# Mutating a minibinder against NusB

The target is transcription antitermination protein NusB from Alphaproteobacteria.

Target sequence: MKINNSKNNLNIGKSLSRLVAVQLLYKKNFDDITFPKIIEEFNQSNNHLLYENQRDDMDLVFFENLVNHLSKSLESIDKLISDYLQNNKLDRLELILAAILRLATCELLEFAEIPAKVIINEYVNLTNAFFDDQQPLLANGVIDGLARKIRENEFS

Starting binder: MEIIRRIKARQKKGFKDETELIIFLEFIKVAVEVDKELDEESKERIIDAANYILEELSEGSDLSPEELLSYLLSVAEEVEE

Co-folded model of the target and the binder:
Amino acid sequence: MKINNSKNNLNIGKSLSRLVAVQLLYKKNFDDITFPKIIEEFNQSNNHLLYENQRDDMDLVFFENLVNHLSKSLESIDKLISDYLQNNKLDRLELILAAILRLATCELLEFAEIPAKVIINEYVNLTNAFFDDQQPLLANGVIDGLARKIRENEFS
Amino acid sequence: MEIIRRIKARQKKGFKDETELIIFLEFIKVAVEVDKELDEESKERIIDAANYILEELSEGSDLSPEELLSYLLSVAEEVEE
């Protein structure tokens, strides 16, 4: 029961897709690869150590749409994040945190059918799980602020 | 090694539930894969230890998240040398 509850959270298709997208965007910083190659490499299922037995549980359509939208809009997404940070520097954030902010912003912009509160909670869970102290506070404030700006109609 | 520092820092915070540990382990796996100081054998050893912990969690572990993470830390410290 305890383990099943934890596995159920990671086995929800879109939640797994977000986690894998963060992993791939992080990995991209260290490889000279393009966004299409990330999707191609993932679709070939050969990275056994990173994605062990999770591929069939992912929402693959959501994953590909999320990454493709990010690829097409990266410059405008980075501008939105940077304007909110007041030029206090997307380039200076830890790379995993930058990946989380980019994907959260992309999802807020492109997936209107997903409530902003759900998007906030999903990416806040990722920051809280990885970071030990002040980084989650900064990231969570940025995610919440961008959500309120992008999805005004969902907030009073 | 940066990986060891991250594991120790996260261990000090503690885990709210097993889902937080699962997500942390998944992030450690990708951080290890891209690490420029580790050789491939060392990367495989650390990632295999992380995957072992993930499997233990899926089967129902009697060990606490802190005990499980201590195993990962011990493997990471062995490969440092």

Every structure and outcome here is computed, and none comes from measurement.

## Design 1: E26L+N51F

Problem: Is E26L+N51F predicted to be better than, worse than or tied with the starting binder, our first incumbent?

Solution: Worse, so the incumbent stays. Binder Leu26 keeps the glutamate's contacts with target Leu19 and Gln23 and adds Leu50 and Tyr51. Binder Phe51 also reaches that tyrosine. These added contacts leave the decline unexplained.

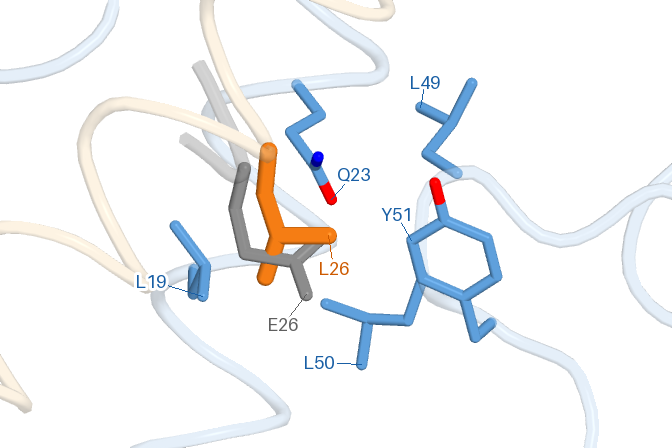
E26L near target Leu19, Gln23, Leu50 and Tyr51, with the old side chain gray, the new one orange and target residues blue. Each close-up shows one of several predicted models, with close polar atoms joined by dashes; the description keeps to bonds found in a majority of the models.

## Design 2: R10Q

Problem: What does R10Q do to predicted binding?

Solution: It impairs binding. Binder Arg10, on helix 1, lies against target Ala129 and hydrogen-bonds to its backbone. Glutamine only grazes the site, probably because it is too short.

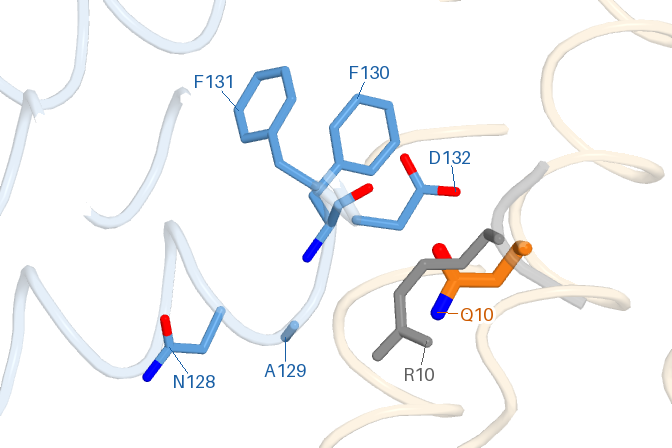
R10Q beside target Ala129 and Phe130.

## Design 3: K13Q+F24I

Problem: Is K13Q+F24I a predicted upgrade?

Solution: No, a downgrade. Binder Gln13 still meets target Asp132 but loses lysine's hydrogen bonds to the backbone of Asn128 and Phe131. Binder position 24 trades target Phe130 for Ala129. Either change could be responsible.

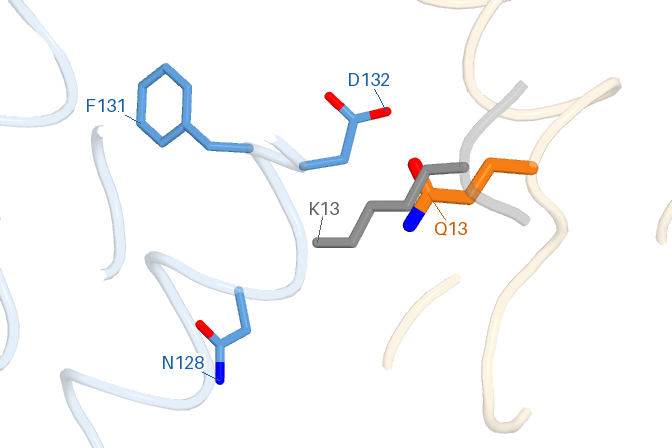
K13Q beside target Asn128, Phe131 and Asp132.

## Design 4: R6E+S58D

Problem: Would you expect R6E+S58D to bind more tightly or more loosely than the incumbent?

Solution: More loosely, by prediction. Binder Arg6 forms a salt bridge with target Glu94 and rests on Phe130. Glutamate breaks the bridge and may repel Glu94. Binder position 58 also loses a faint contact with target Lys7.

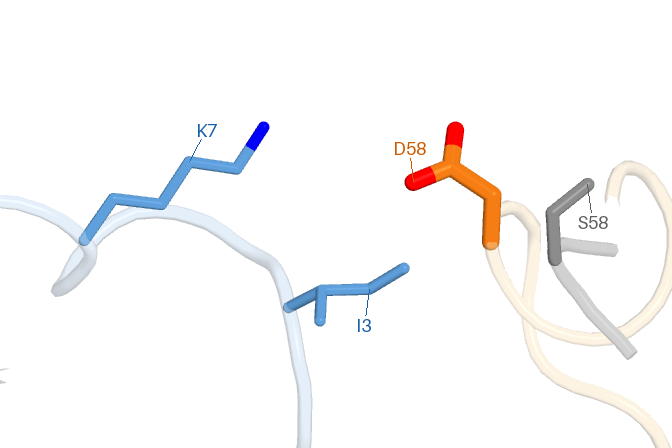
S58D near target Ile3 and Lys7.

## Design 5: I47K

Problem: Which prediction fits I47K: better, worse or tie?

Solution: Tie, and the incumbent stays. Neither side chain at this helix 3 position steadily touches NusB. Binder Glu33 loses its salt bridge to target Lys27, suggesting that pairing is dispensable.

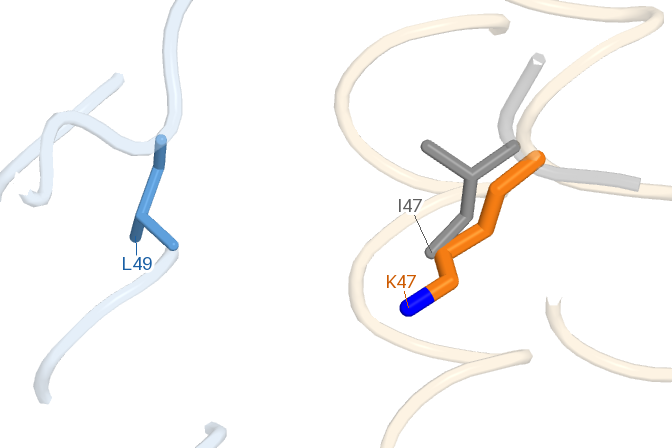
I47K with target Leu49.

## Design 6: E20I+F27Y

Problem: How does E20I+F27Y affect modelled binding?

Solution: It impairs binding severely. In the incumbent, binder Glu20 touches target Ala129, while binder Phe27 sits among target Leu19, Val22, Ile96, Leu126 and Phe130. Burying a hydroxyl there could be costly, but the mutant cannot be placed reliably, so its contacts are unknown.

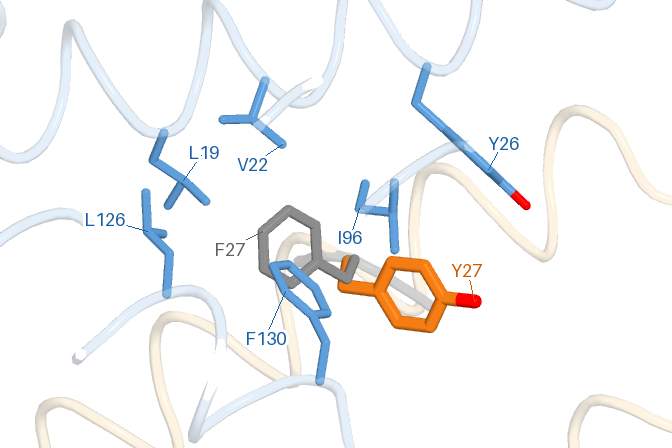
F27Y among target Leu19, Val22, Ile96, Leu126 and Phe130.

## Design 7: R6M+E18D

Problem: Does R6M+E18D upgrade computed binding?

Solution: No, it is a downgrade. Binder Met6 loses target Glu94 and Phe130, and binder Asp18 gives up a glancing contact with target Lys2. Binder Phe27 also loses much of its packing. Simply removing the arginine may hurt, even without charge reversal.

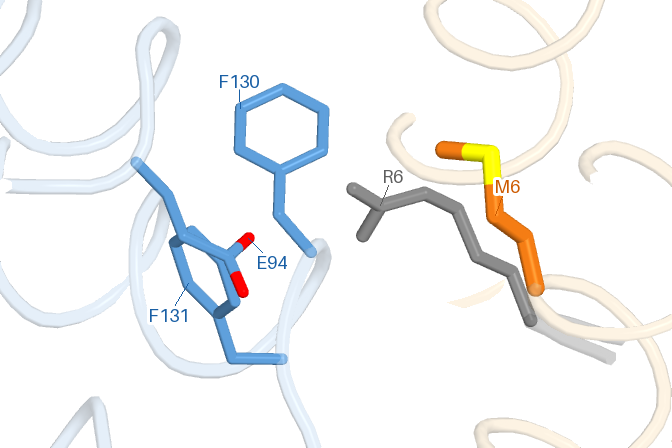
R6M near target Glu94, Phe130 and Phe131.

## Design 8: R10D+I23V

Problem: Is R10D+I23V predicted to hold NusB more tightly or more loosely?

Solution: Far more loosely. Binder Val23 keeps target Leu126 and Ala129 and adds Phe130, but binder Asp10 loses the arginine's hold on target Ala129. Aspartate cannot donate that hydrogen bond, a plausible cause, though the mutations are not separated.

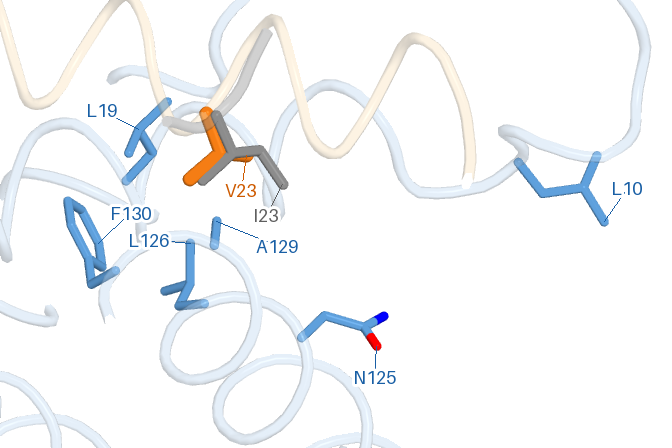
I23V beside target Leu126, Ala129 and Phe130.

## Design 9: F24I+S61L

Problem: Better, worse or tie: what is the prediction for F24I+S61L?

Solution: Worse. Binder Ile24 still touches target Phe130, and binder loop position 61 remains without a steady partner, but the binder shifts. Both designs containing Ile24 fall behind, hinting that an aromatic ring fits better.

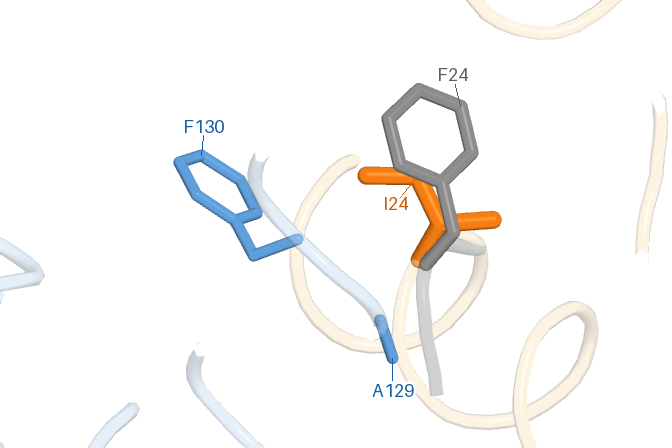
F24I beside target Ala129 and Phe130.

## Design 10: E20M+K29E

Problem: What is E20M+K29E expected to do to binding?

Solution: Impair it. Binder Met20 adds target Asn128 to its Ala129 contact, but binder Glu29 loses lysine's hydrogen bond to the backbone of target Leu49. Binder Lys13 also loses its hydrogen bonds. The gains apparently fail to compensate.

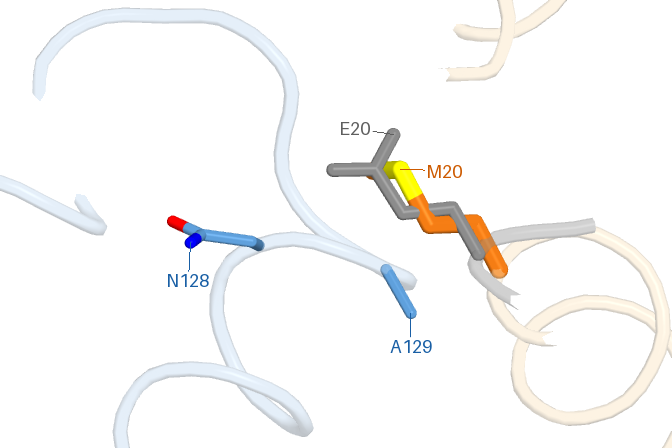
E20M beside target Asn128 and Ala129.

## Design 11: F27W+E33L

Problem: Is F27W+E33L a computed upgrade over the incumbent?

Solution: No, a downgrade. Binder Trp27 gains target Tyr26 but loses Leu19, Val22 and Leu126, perhaps being too bulky for the pocket. Binder Leu33 touches target Lys27 without the former salt bridge.

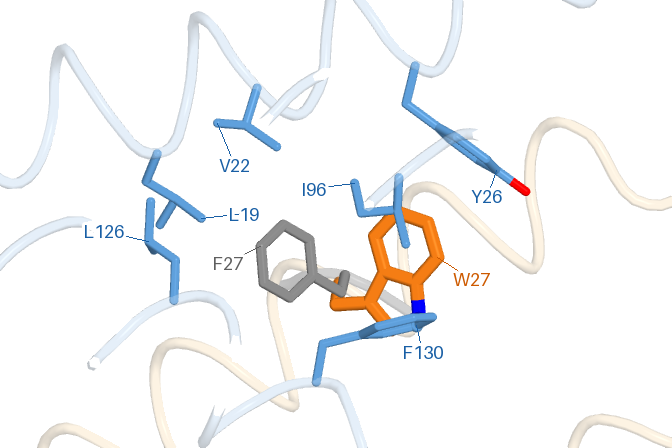
F27W among target Tyr26, Ile96 and Phe130.

## Design 12: E18S+T19E

Problem: Would you expect tighter or looser binding from E18S+T19E?

Solution: Tighter, by prediction, and both mutations join the incumbent. Neither new residue on helix 2 steadily touches NusB, though binder Glu18 previously brushed target Lys2. Binder Glu26 gains a hydrogen bond to target Gln54, while binder Glu33 loses its bridge. The contacts offer no clear explanation.

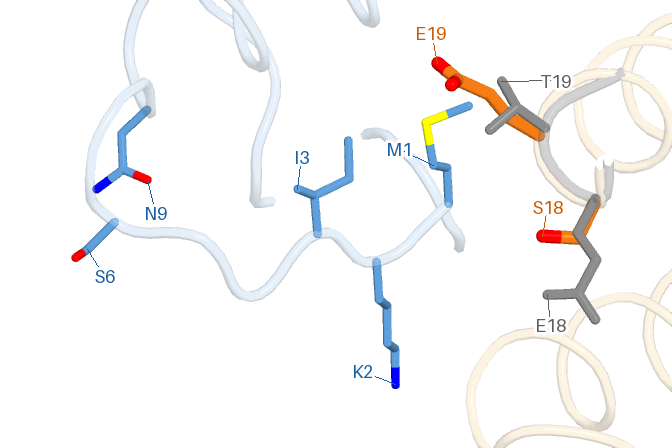
E18S+T19E near target Met1, Lys2 and Ile3.

## Design 13: F27L

Problem: How would you tag the prediction for F27L: better, worse or tie?

Solution: Better, and it is carried forward. Binder Leu27 keeps target Leu19, Val22 and Phe130 while giving up Gln23, Ile96 and Leu126. Binder Ile28 now reaches target Phe130, so the smaller side chain may let helix 2 settle more comfortably.

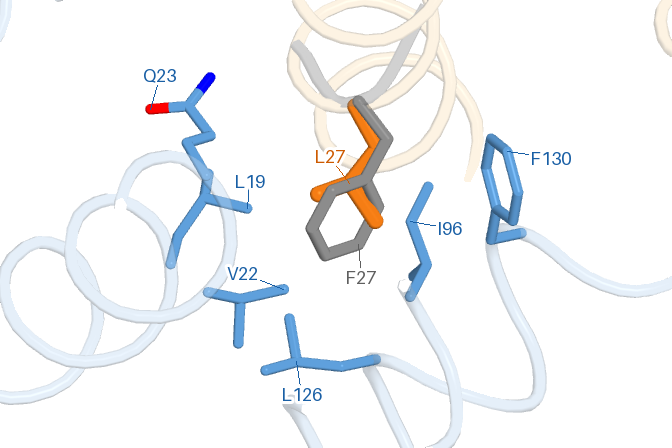
F27L among target Leu19, Val22 and Phe130.

## Design 14: R6D+E26N

Problem: What happens to predicted binding with R6D+E26N?

Solution: It is greatly impaired. Binder Asn26 preserves the contacts with target Leu19, Gln23 and Gln54, whereas binder Asp6 loses target Glu94, Phe130 and Phe131. The missing arginine is the likelier cause.

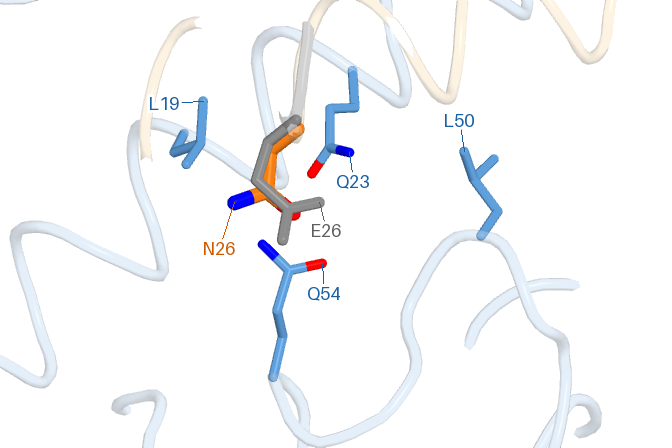
E26N beside target Leu19, Gln23 and Gln54.

## Design 15: L27F+V30L

Problem: Does L27F+V30L count as a predicted upgrade?

Solution: No, a large downgrade. Binder Leu30 adds target Leu50 to valine's contacts, but the restored binder Phe27 meets only target Ile96 and Phe130, missing Leu19 and Val22. Two enlarged neighbours on one helix face may crowd each other.

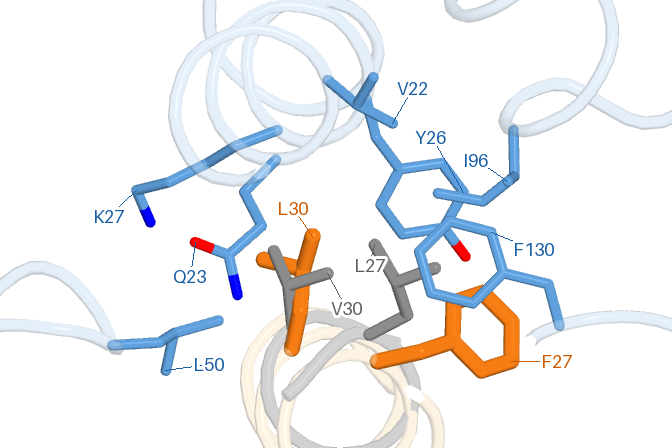
L27F+V30L among target Val22, Tyr26, Leu50, Ile96 and Phe130.

## Design 16: R10E+F24M

Problem: Is modelled binding tighter or looser with R10E+F24M?

Solution: Much looser. Binder Glu10 loses arginine's hydrogen bonds to the backbone of target Asn128 and Ala129, and binder Met24 only skims target Phe130, where phenylalanine sat. Both losses echo earlier designs, and both may contribute.

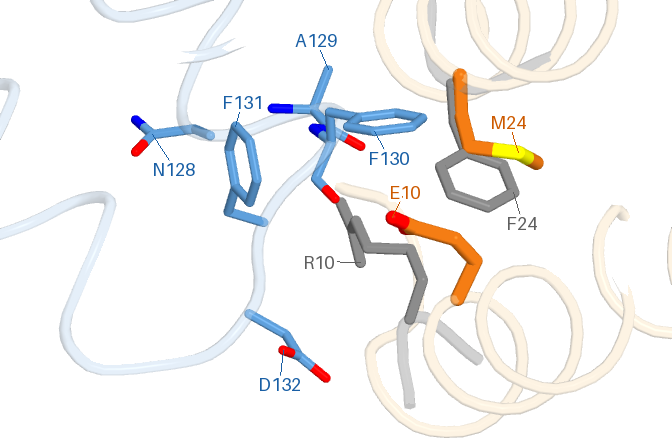
R10E+F24M beside target Asn128, Ala129 and Phe130.

## Design 17: A9G+A31Q

Problem: Does the prediction for A9G+A31Q come out better, worse or tied?

Solution: Better, and both mutations are kept. Binder Gln31 retains alanine's contact with target Tyr26 and extends to Phe130. Binder Gly9 eases away from target Asp132, while binder Arg10 gains that residue and Phe130. Longer reach, extra room or both could help.

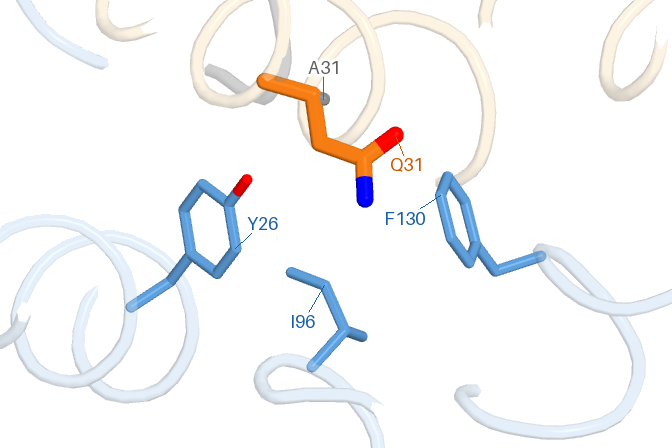
A31Q beside target Tyr26, Ile96 and Phe130.

## What NusB wants from a binder

The best design carries A9G+E18S+T19E+F27L+A31Q and is predicted to bind far better than the start.

Final binder: MEIIRRIKGRQKKGFKDSEELIIFLELIKVQVEVDKELDEESKERIIDAANYILEELSEGSDLSPEELLSYLLSVAEEVEE

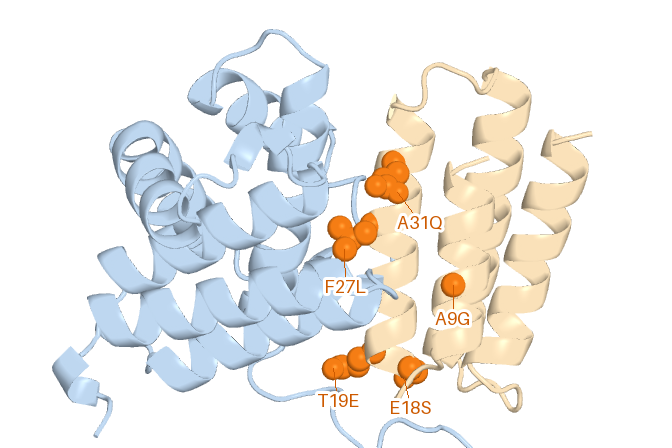
The final complex, with the target pale blue, the binder pale orange and mutated side chains as orange spheres.

On binder helix 1, the predictions favor long, positive side chains: Arg6 for target Glu94, and Arg10 and Lys13 for the target backbone from Asn128 to Phe131. Only Arg10 is tested alone.

On binder helix 2, they favor leucine at position 27, facing target Leu19, Val22, Ile96 and Phe130. Paired mutations lend weaker support to binder Phe24 and Gln31 around target Phe130, and to a compact binder Val30 against target Tyr26. Binder Ser18 and Glu19 help together, for unclear reasons.

The predictions argue against acids at binder positions 6 and 10, and against extra bulk around positions 27 and 30. Fit appears to matter more than simply touching more of the target.